# Mutating a minibinder against FabG

The target is bacterial 3-oxoacyl-[acyl-carrier-protein] reductase, FabG: MNNAAMATGVGGKTMMEYDIELWDKVMQVNVRGTWLVSQAAVPLLAQTPHAKIVNVASDTALWGAPKLMAYVASKGAIISMTRSMARELGPQGICVNAIAPGLTRVEATEYVPAERHQLYEQGRALAGAQHPDDVTGSVLYLLSPLADFVTGQLIPVNGGFVFN

The starting minibinder is: RKEVLKRVAEVLIEIVEENMTGKYFDSDDEKKIRKKILDALEDIIEDAENGEDNDETFEKIVRQLTTTLLQISNNVILALMQ

The two are predicted to dock like this:
């Protein structure tokens, strides 16, 4: 089945194949990038009531995608940062949450092996491919007044591939 | 609301330009995706500066930004696969 194929041969780098430069790049884009964006946004957000931050993690951090350890670690860090930010920024009226998207059809994922696409598409409770519009609704909800009492939380948006 | 989204896009451009370069991001596919990411961020800034101040414009910019952030995340995965 696709789980066995993914476990045995899908692209990526095992933990033994990383070098420090690649590892650092992943952390710089994902982890430091999340911090820097938030740092720039908070002074502006603090001027409005019920401000919202939505961070982008990944469901790979929930199920432990093999051969993506640096990415998985970076997205796990974003989950943890979301909780810390929620406690620090809550007194200012800022809610901080994260989404954990599944494999989503965008230009950058066209080069992901078909077997990985099939693993996600066959493993979801909701059949089919995931598109950006499948994720946008959860983002808009978390940015809306309907989420005024939701902070520090992670919402997987992956058609039921993995549960939180 | 539009000012925050503009600022977010500006910072993301800086992050992409500083960090998504070099040998792990140097293939033709990585360069193509990076260009699409940067173009989308510039469009977001333009829409934030020039667009109407209404919910439809906000939702459009959020959709654009969400897609762009997914592209950024997956461009990192592509680098790991090479």

All structures and changes in binding described here are computed predictions, not laboratory measurements.

Round 1. The interaction made by the I13->T/Q71->E/V76->L variant is predicted to keep the strength of its parent, the starting design. Binder position 13 has no steady target contact either way. E71 retains glutamine's hydrogen bonds to the backbone of target E107 and A108, and L76, like valine, rests against target V26 and V29. The parent stays.

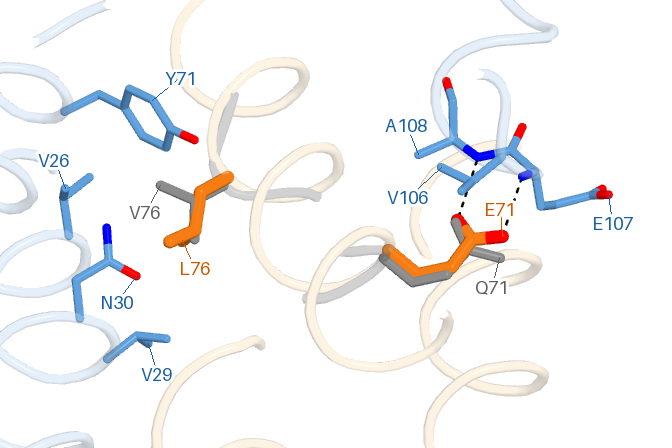
Q71->E and V76->L near target V26, V29, E107 and A108, with old side chains gray, new ones orange and target residues blue. Only one of the repeated predictions is pictured each time, with dashes for its possible hydrogen bonds; only those that persist from model to model count as bonds in the text.

Round 2. Next to the parent, the Y24->H variant is predicted to bind equally well. In this binder loop, either ring hydrogen-bonds to target D19 and lies against E21 and L22, so histidine appears to do tyrosine's job. The mutation is not kept.

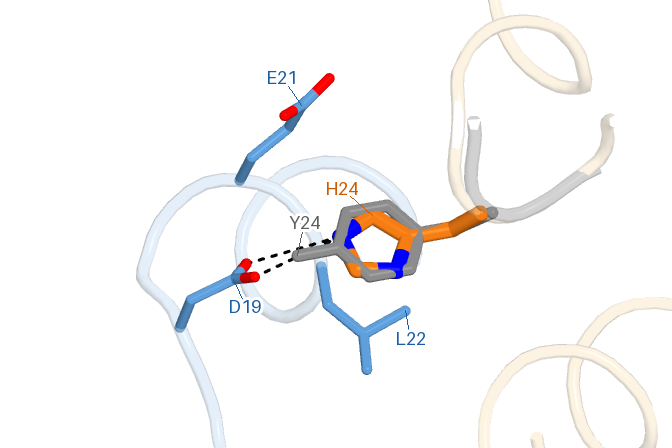
Y24->H beside target D19, E21 and L22.

Round 3. The Y24->H/D29->P/K36->S variant is compared with the parent, and its modelled binding is judged better. In binder helix 2, P29 still touches target Y111 without aspartate's hydrogen bond, while S36 replaces a salt bridge to target E107 with a hydrogen bond. Since H24 alone is neutral, the gain probably involves one or both helix 2 mutations. All three are carried forward.

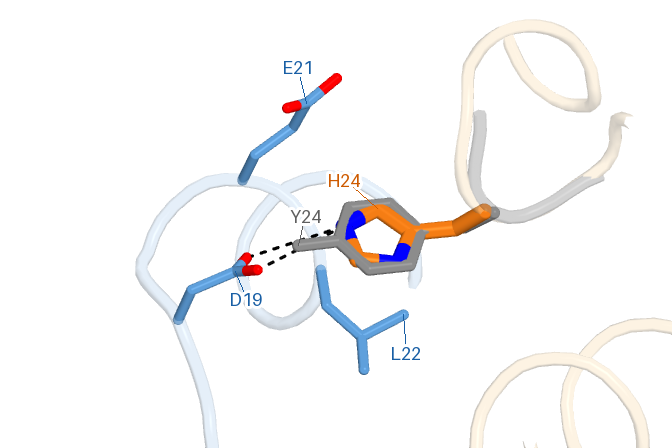
Y24->H with target D19, E21 and L22.

Round 4. If the binder undergoes V8->L, its complex is expected to form less readily. Leucine in helix 1 still meets target V37, but binder V11 loses target L36. The longer side chain may nudge the helix out of a close fit, and valine stays.

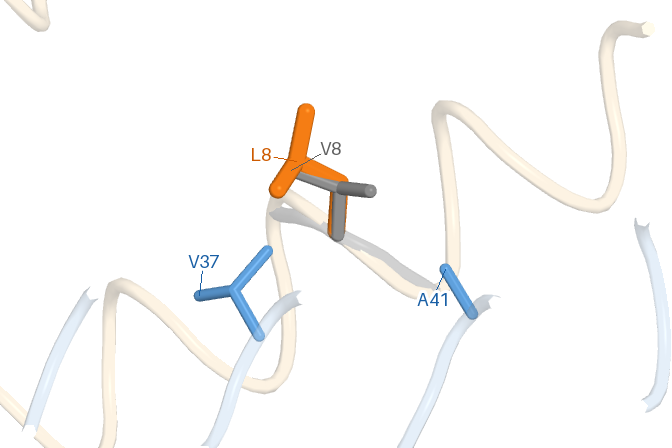
V8->L near target V37 and A41.

Round 5. For the T66->W/L78->W/Q82->Y variant, predicted binding strength shrinks. In the parent, these positions contact target V135, Y111 and K13, respectively. The variant cannot be placed reliably on the target. Crowding by the large rings is plausible, but no single mutation can be blamed, and all are dropped.

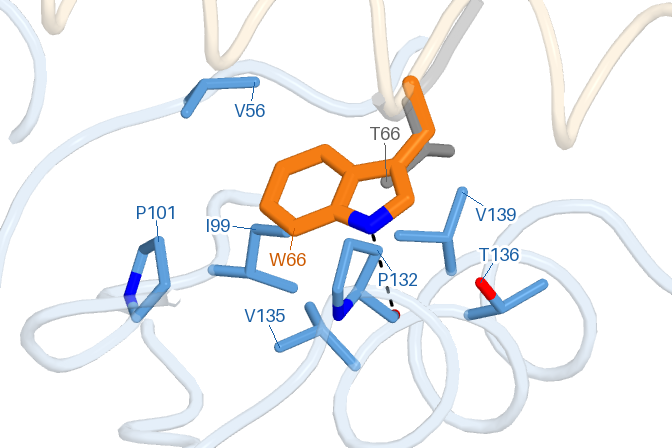
T66->W among target P132, V135, T136 and V139.

Round 6. The modelled interaction of the V8->F/Q71->E variant loses strength against the parent. Its position on the target is too uncertain to read contacts from. Binder E71 is tolerated in round 1, whereas enlarging V8 hurts in round 4, so suspicion falls on phenylalanine crowding target V37. Neither mutation is kept.

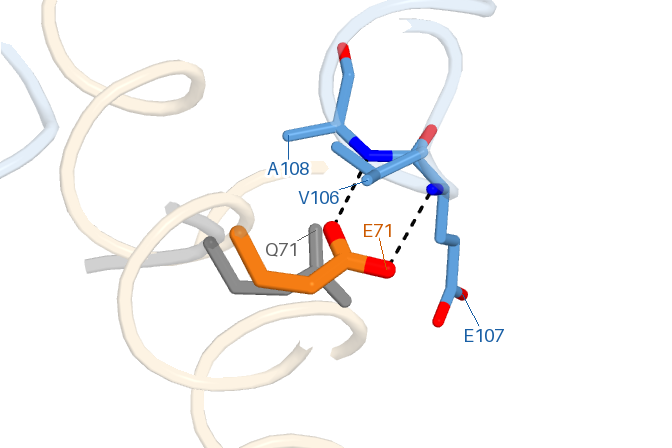
Q71->E beside target V106, E107 and A108.

Round 7. Next to the parent, the P29->M/S36->E/I77->K variant is expected to bind about as well. M29 keeps contact with target Y111, and E36 brings a like charge close to target E107. K77 retains target Y71 and also reaches L68. Added packing might offset the repulsion, and the parent stays.

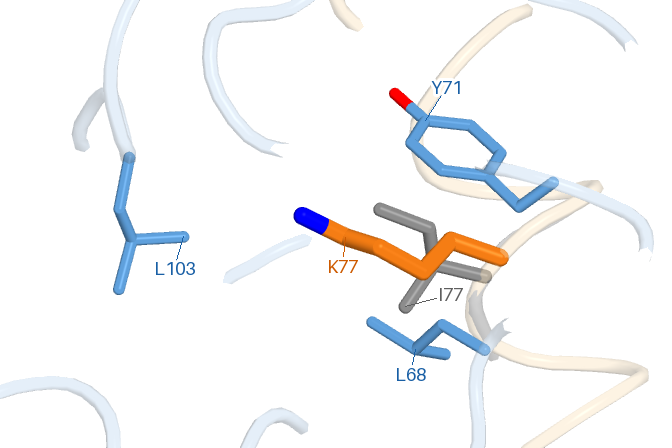
I77->K near target L68, Y71 and L103.

Round 8. The T66->I variant is weighed against the parent, and its predicted binding is judged equivalent. In helix 3, isoleucine extends threonine's contact with target V135 to T136 and V139, while binder T67 loses target P132. The wider hydrophobic contact brings no apparent net benefit, so threonine remains.

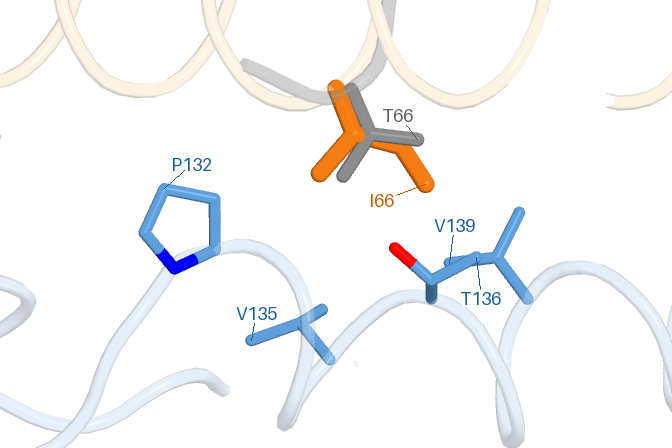
T66->I among target P132, V135, T136 and V139.

Round 9. With V11->F, the complex is predicted to form less readily than the parent's. The ring keeps target L36 and V37 and adds A40, but binder R7 loses its own contact with A40. As at position 8, helix 1 seems to prefer a compact side chain. The mutation is discarded.

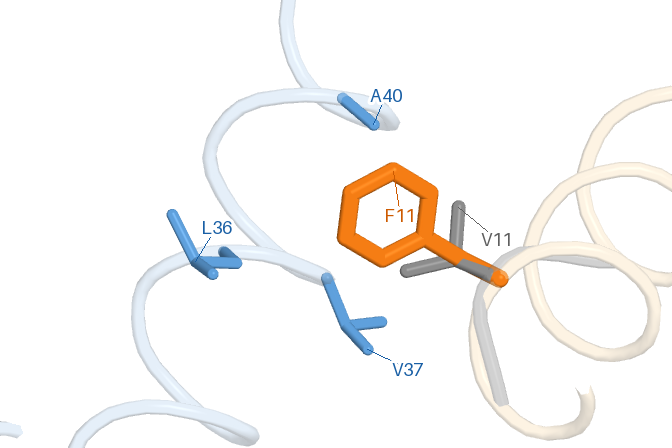
V11->F facing target L36, V37 and A40.

Round 10. For the L70->I variant, computed binding strength persists. The side chain holds on to target T104 and trades P101 and P132 for V106 and V135. This largely nonpolar patch apparently accepts either shape, and leucine stays.

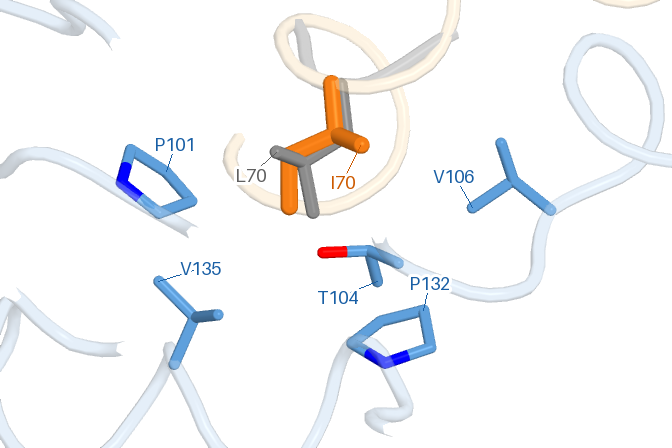
L70->I among target P101, T104, V106, P132 and V135.

Round 11. The interaction made by the N74->G variant is predicted to gain strength over the parent. Asparagine sits against target T109, whereas glycine only grazes A108 and T109. Meanwhile, binder S73 gains target Y71, and binder M81 gains target G12. Glycine usually destabilizes helices, but removing this side chain may let helix 3 settle against the target. This variant becomes the parent.

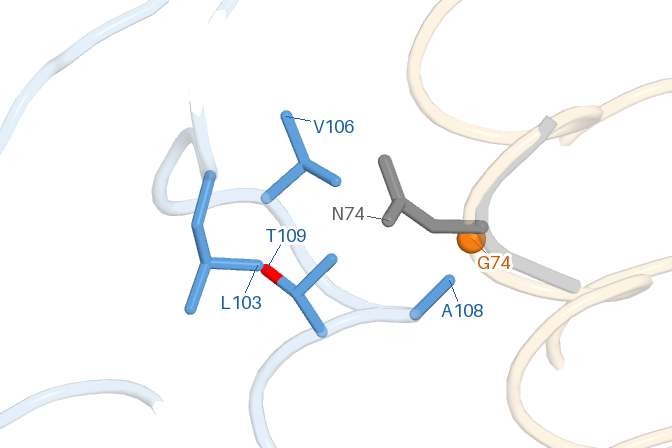
N74->G near target L103, V106, A108 and T109.

Round 12. Next to the parent, the T67->K/N75->L variant is predicted to bind better. K67 touches target P132 as threonine does, and position 75 still only brushes target A108. Elsewhere, binder L70 and V76 pick up target V135 and Y71, respectively. The mutated residues' own contacts do not explain the gain, and neither can be credited alone. Both are carried forward.

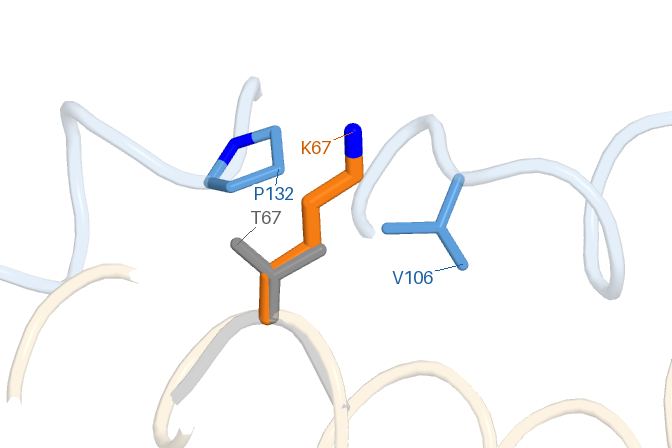
T67->K beside target V106 and P132.

Round 13. The V76->L variant is compared with the parent, and its modelled binding comes out equivalent. Leucine keeps target V26 and V29 but gives up Y71. In line with round 1, the extra carbon seems tolerated without helping, so valine remains.

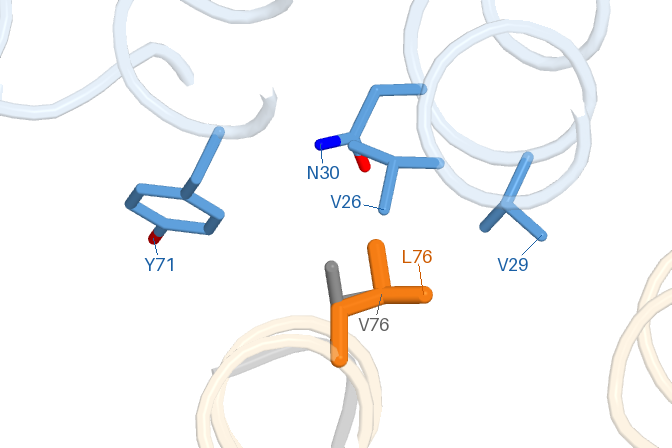
V76->L among target V26, V29, N30 and Y71.

Round 14. If the binder undergoes P29->F, its complex is expected to form as readily as before. Phenylalanine touches target E107 as well as Y111, but binder I33 and S36 lose their respective contacts with target Y111 and E107. The changes may cancel, and proline stays.

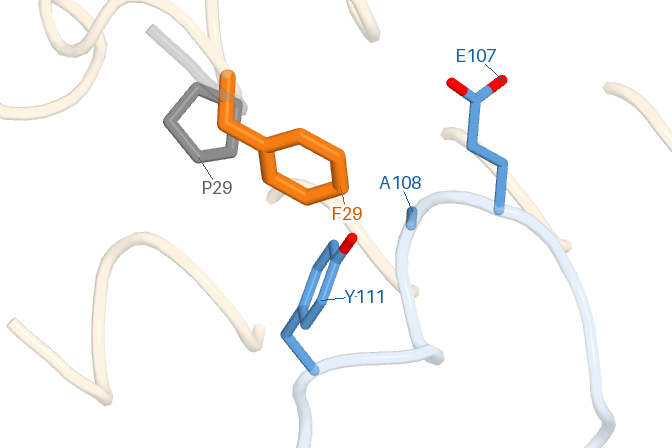
P29->F near target E107, A108 and Y111.

Round 15. For the L75->I/V76->L/I77->M variant, predicted binding weakens. I75 remains at the fringe of target A108, L76 loses target Y71, and M77 maintains contact with that ring. Because L76 alone is neutral, the cost probably comes from the other mutations or the combination, though the contacts do not settle it. None is kept.

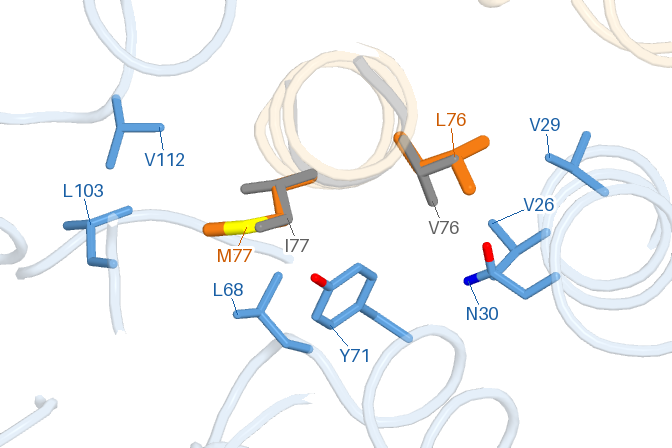
V76->L and I77->M near target V26, V29, L68 and Y71.

Round 16. The computed interaction of the L80->W variant loses strength against the parent. Leucine nestles among target Y18, L22, V26, L68 and Y71. Tryptophan reaches target K13 and A70 and hydrogen-bonds to the backbone of target K67, but loses V26 and Y71. Fitting this hydrophobic pocket seems to matter more than the new bond, and leucine is retained.

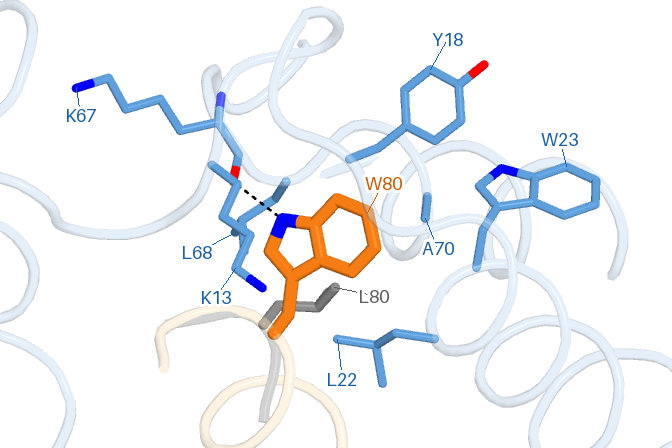
L80->W among target K13, Y18, L22, K67, L68 and A70.

Round 17. Next to the parent, the L78->D variant is predicted to bind equally well. Leucine leans on target Y111, while aspartate scarcely reaches it or A108. That hydrophobic contact therefore looks dispensable, but the parent is unchanged.

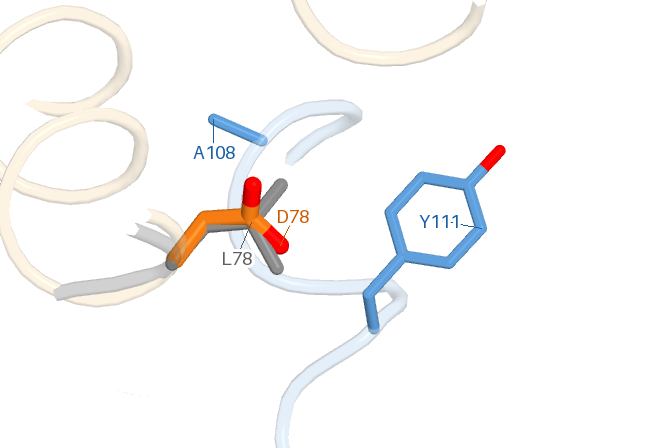
L78->D beside target A108 and Y111.

Round 18. The L69->R variant is weighed against the parent, and its predicted binding is judged better. Arginine preserves leucine's contact with V56 in a target strand and adds a hydrogen bond to the backbone of target V54. Its aliphatic stem probably stands in for leucine while its tip satisfies a backbone carbonyl. The mutation is kept.

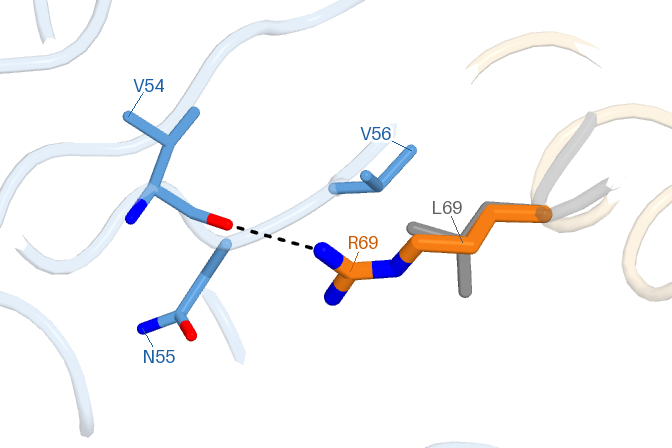
L69->R alongside target V54, N55 and V56.

The best design carries Y24->H/D29->P/K36->S/T67->K/L69->R/N74->G/N75->L and is predicted to bind far better than the start, with a confidently modelled interface.

Its sequence is: RKEVLKRVAEVLIEIVEENMTGKHFDSDPEKKIRKSILDALEDIIEDAENGEDNDETFEKIVRQLTKTRLQISGLVILALMQ

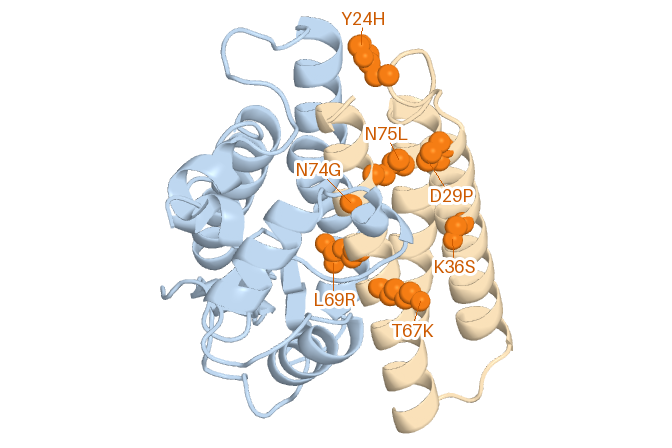
The final complex, with the target pale blue, the binder pale orange and side chains that differ from the start as orange spheres.

The predictions favor a binder that lays closely fitting nonpolar side chains along this target. In helix 1, that means compact valines at 8 and 11 against target V37. In helix 3, it means leucine or isoleucine at 70, valine or leucine at 76, and leucine at 80 in the pocket around target L22 and V26. Polar contacts accompany this packing: binder R63 pairs with target D133, binder Q71 bonds to the backbone of target E107 and A108, and binder S73 bonds to target K75.

The clearest predicted gains come from glycine at 74, facing a target loop, and arginine at 69, reaching a target strand's backbone. Binder H24/P29/S36 and K67/L75 are supported only as groups, and positions 29 and 78 tolerate quite different side chains. The predictions argue against extra bulk at 8, 11 and 80, even where it adds contacts, and against large aromatics placed together at 66, 78 and 82.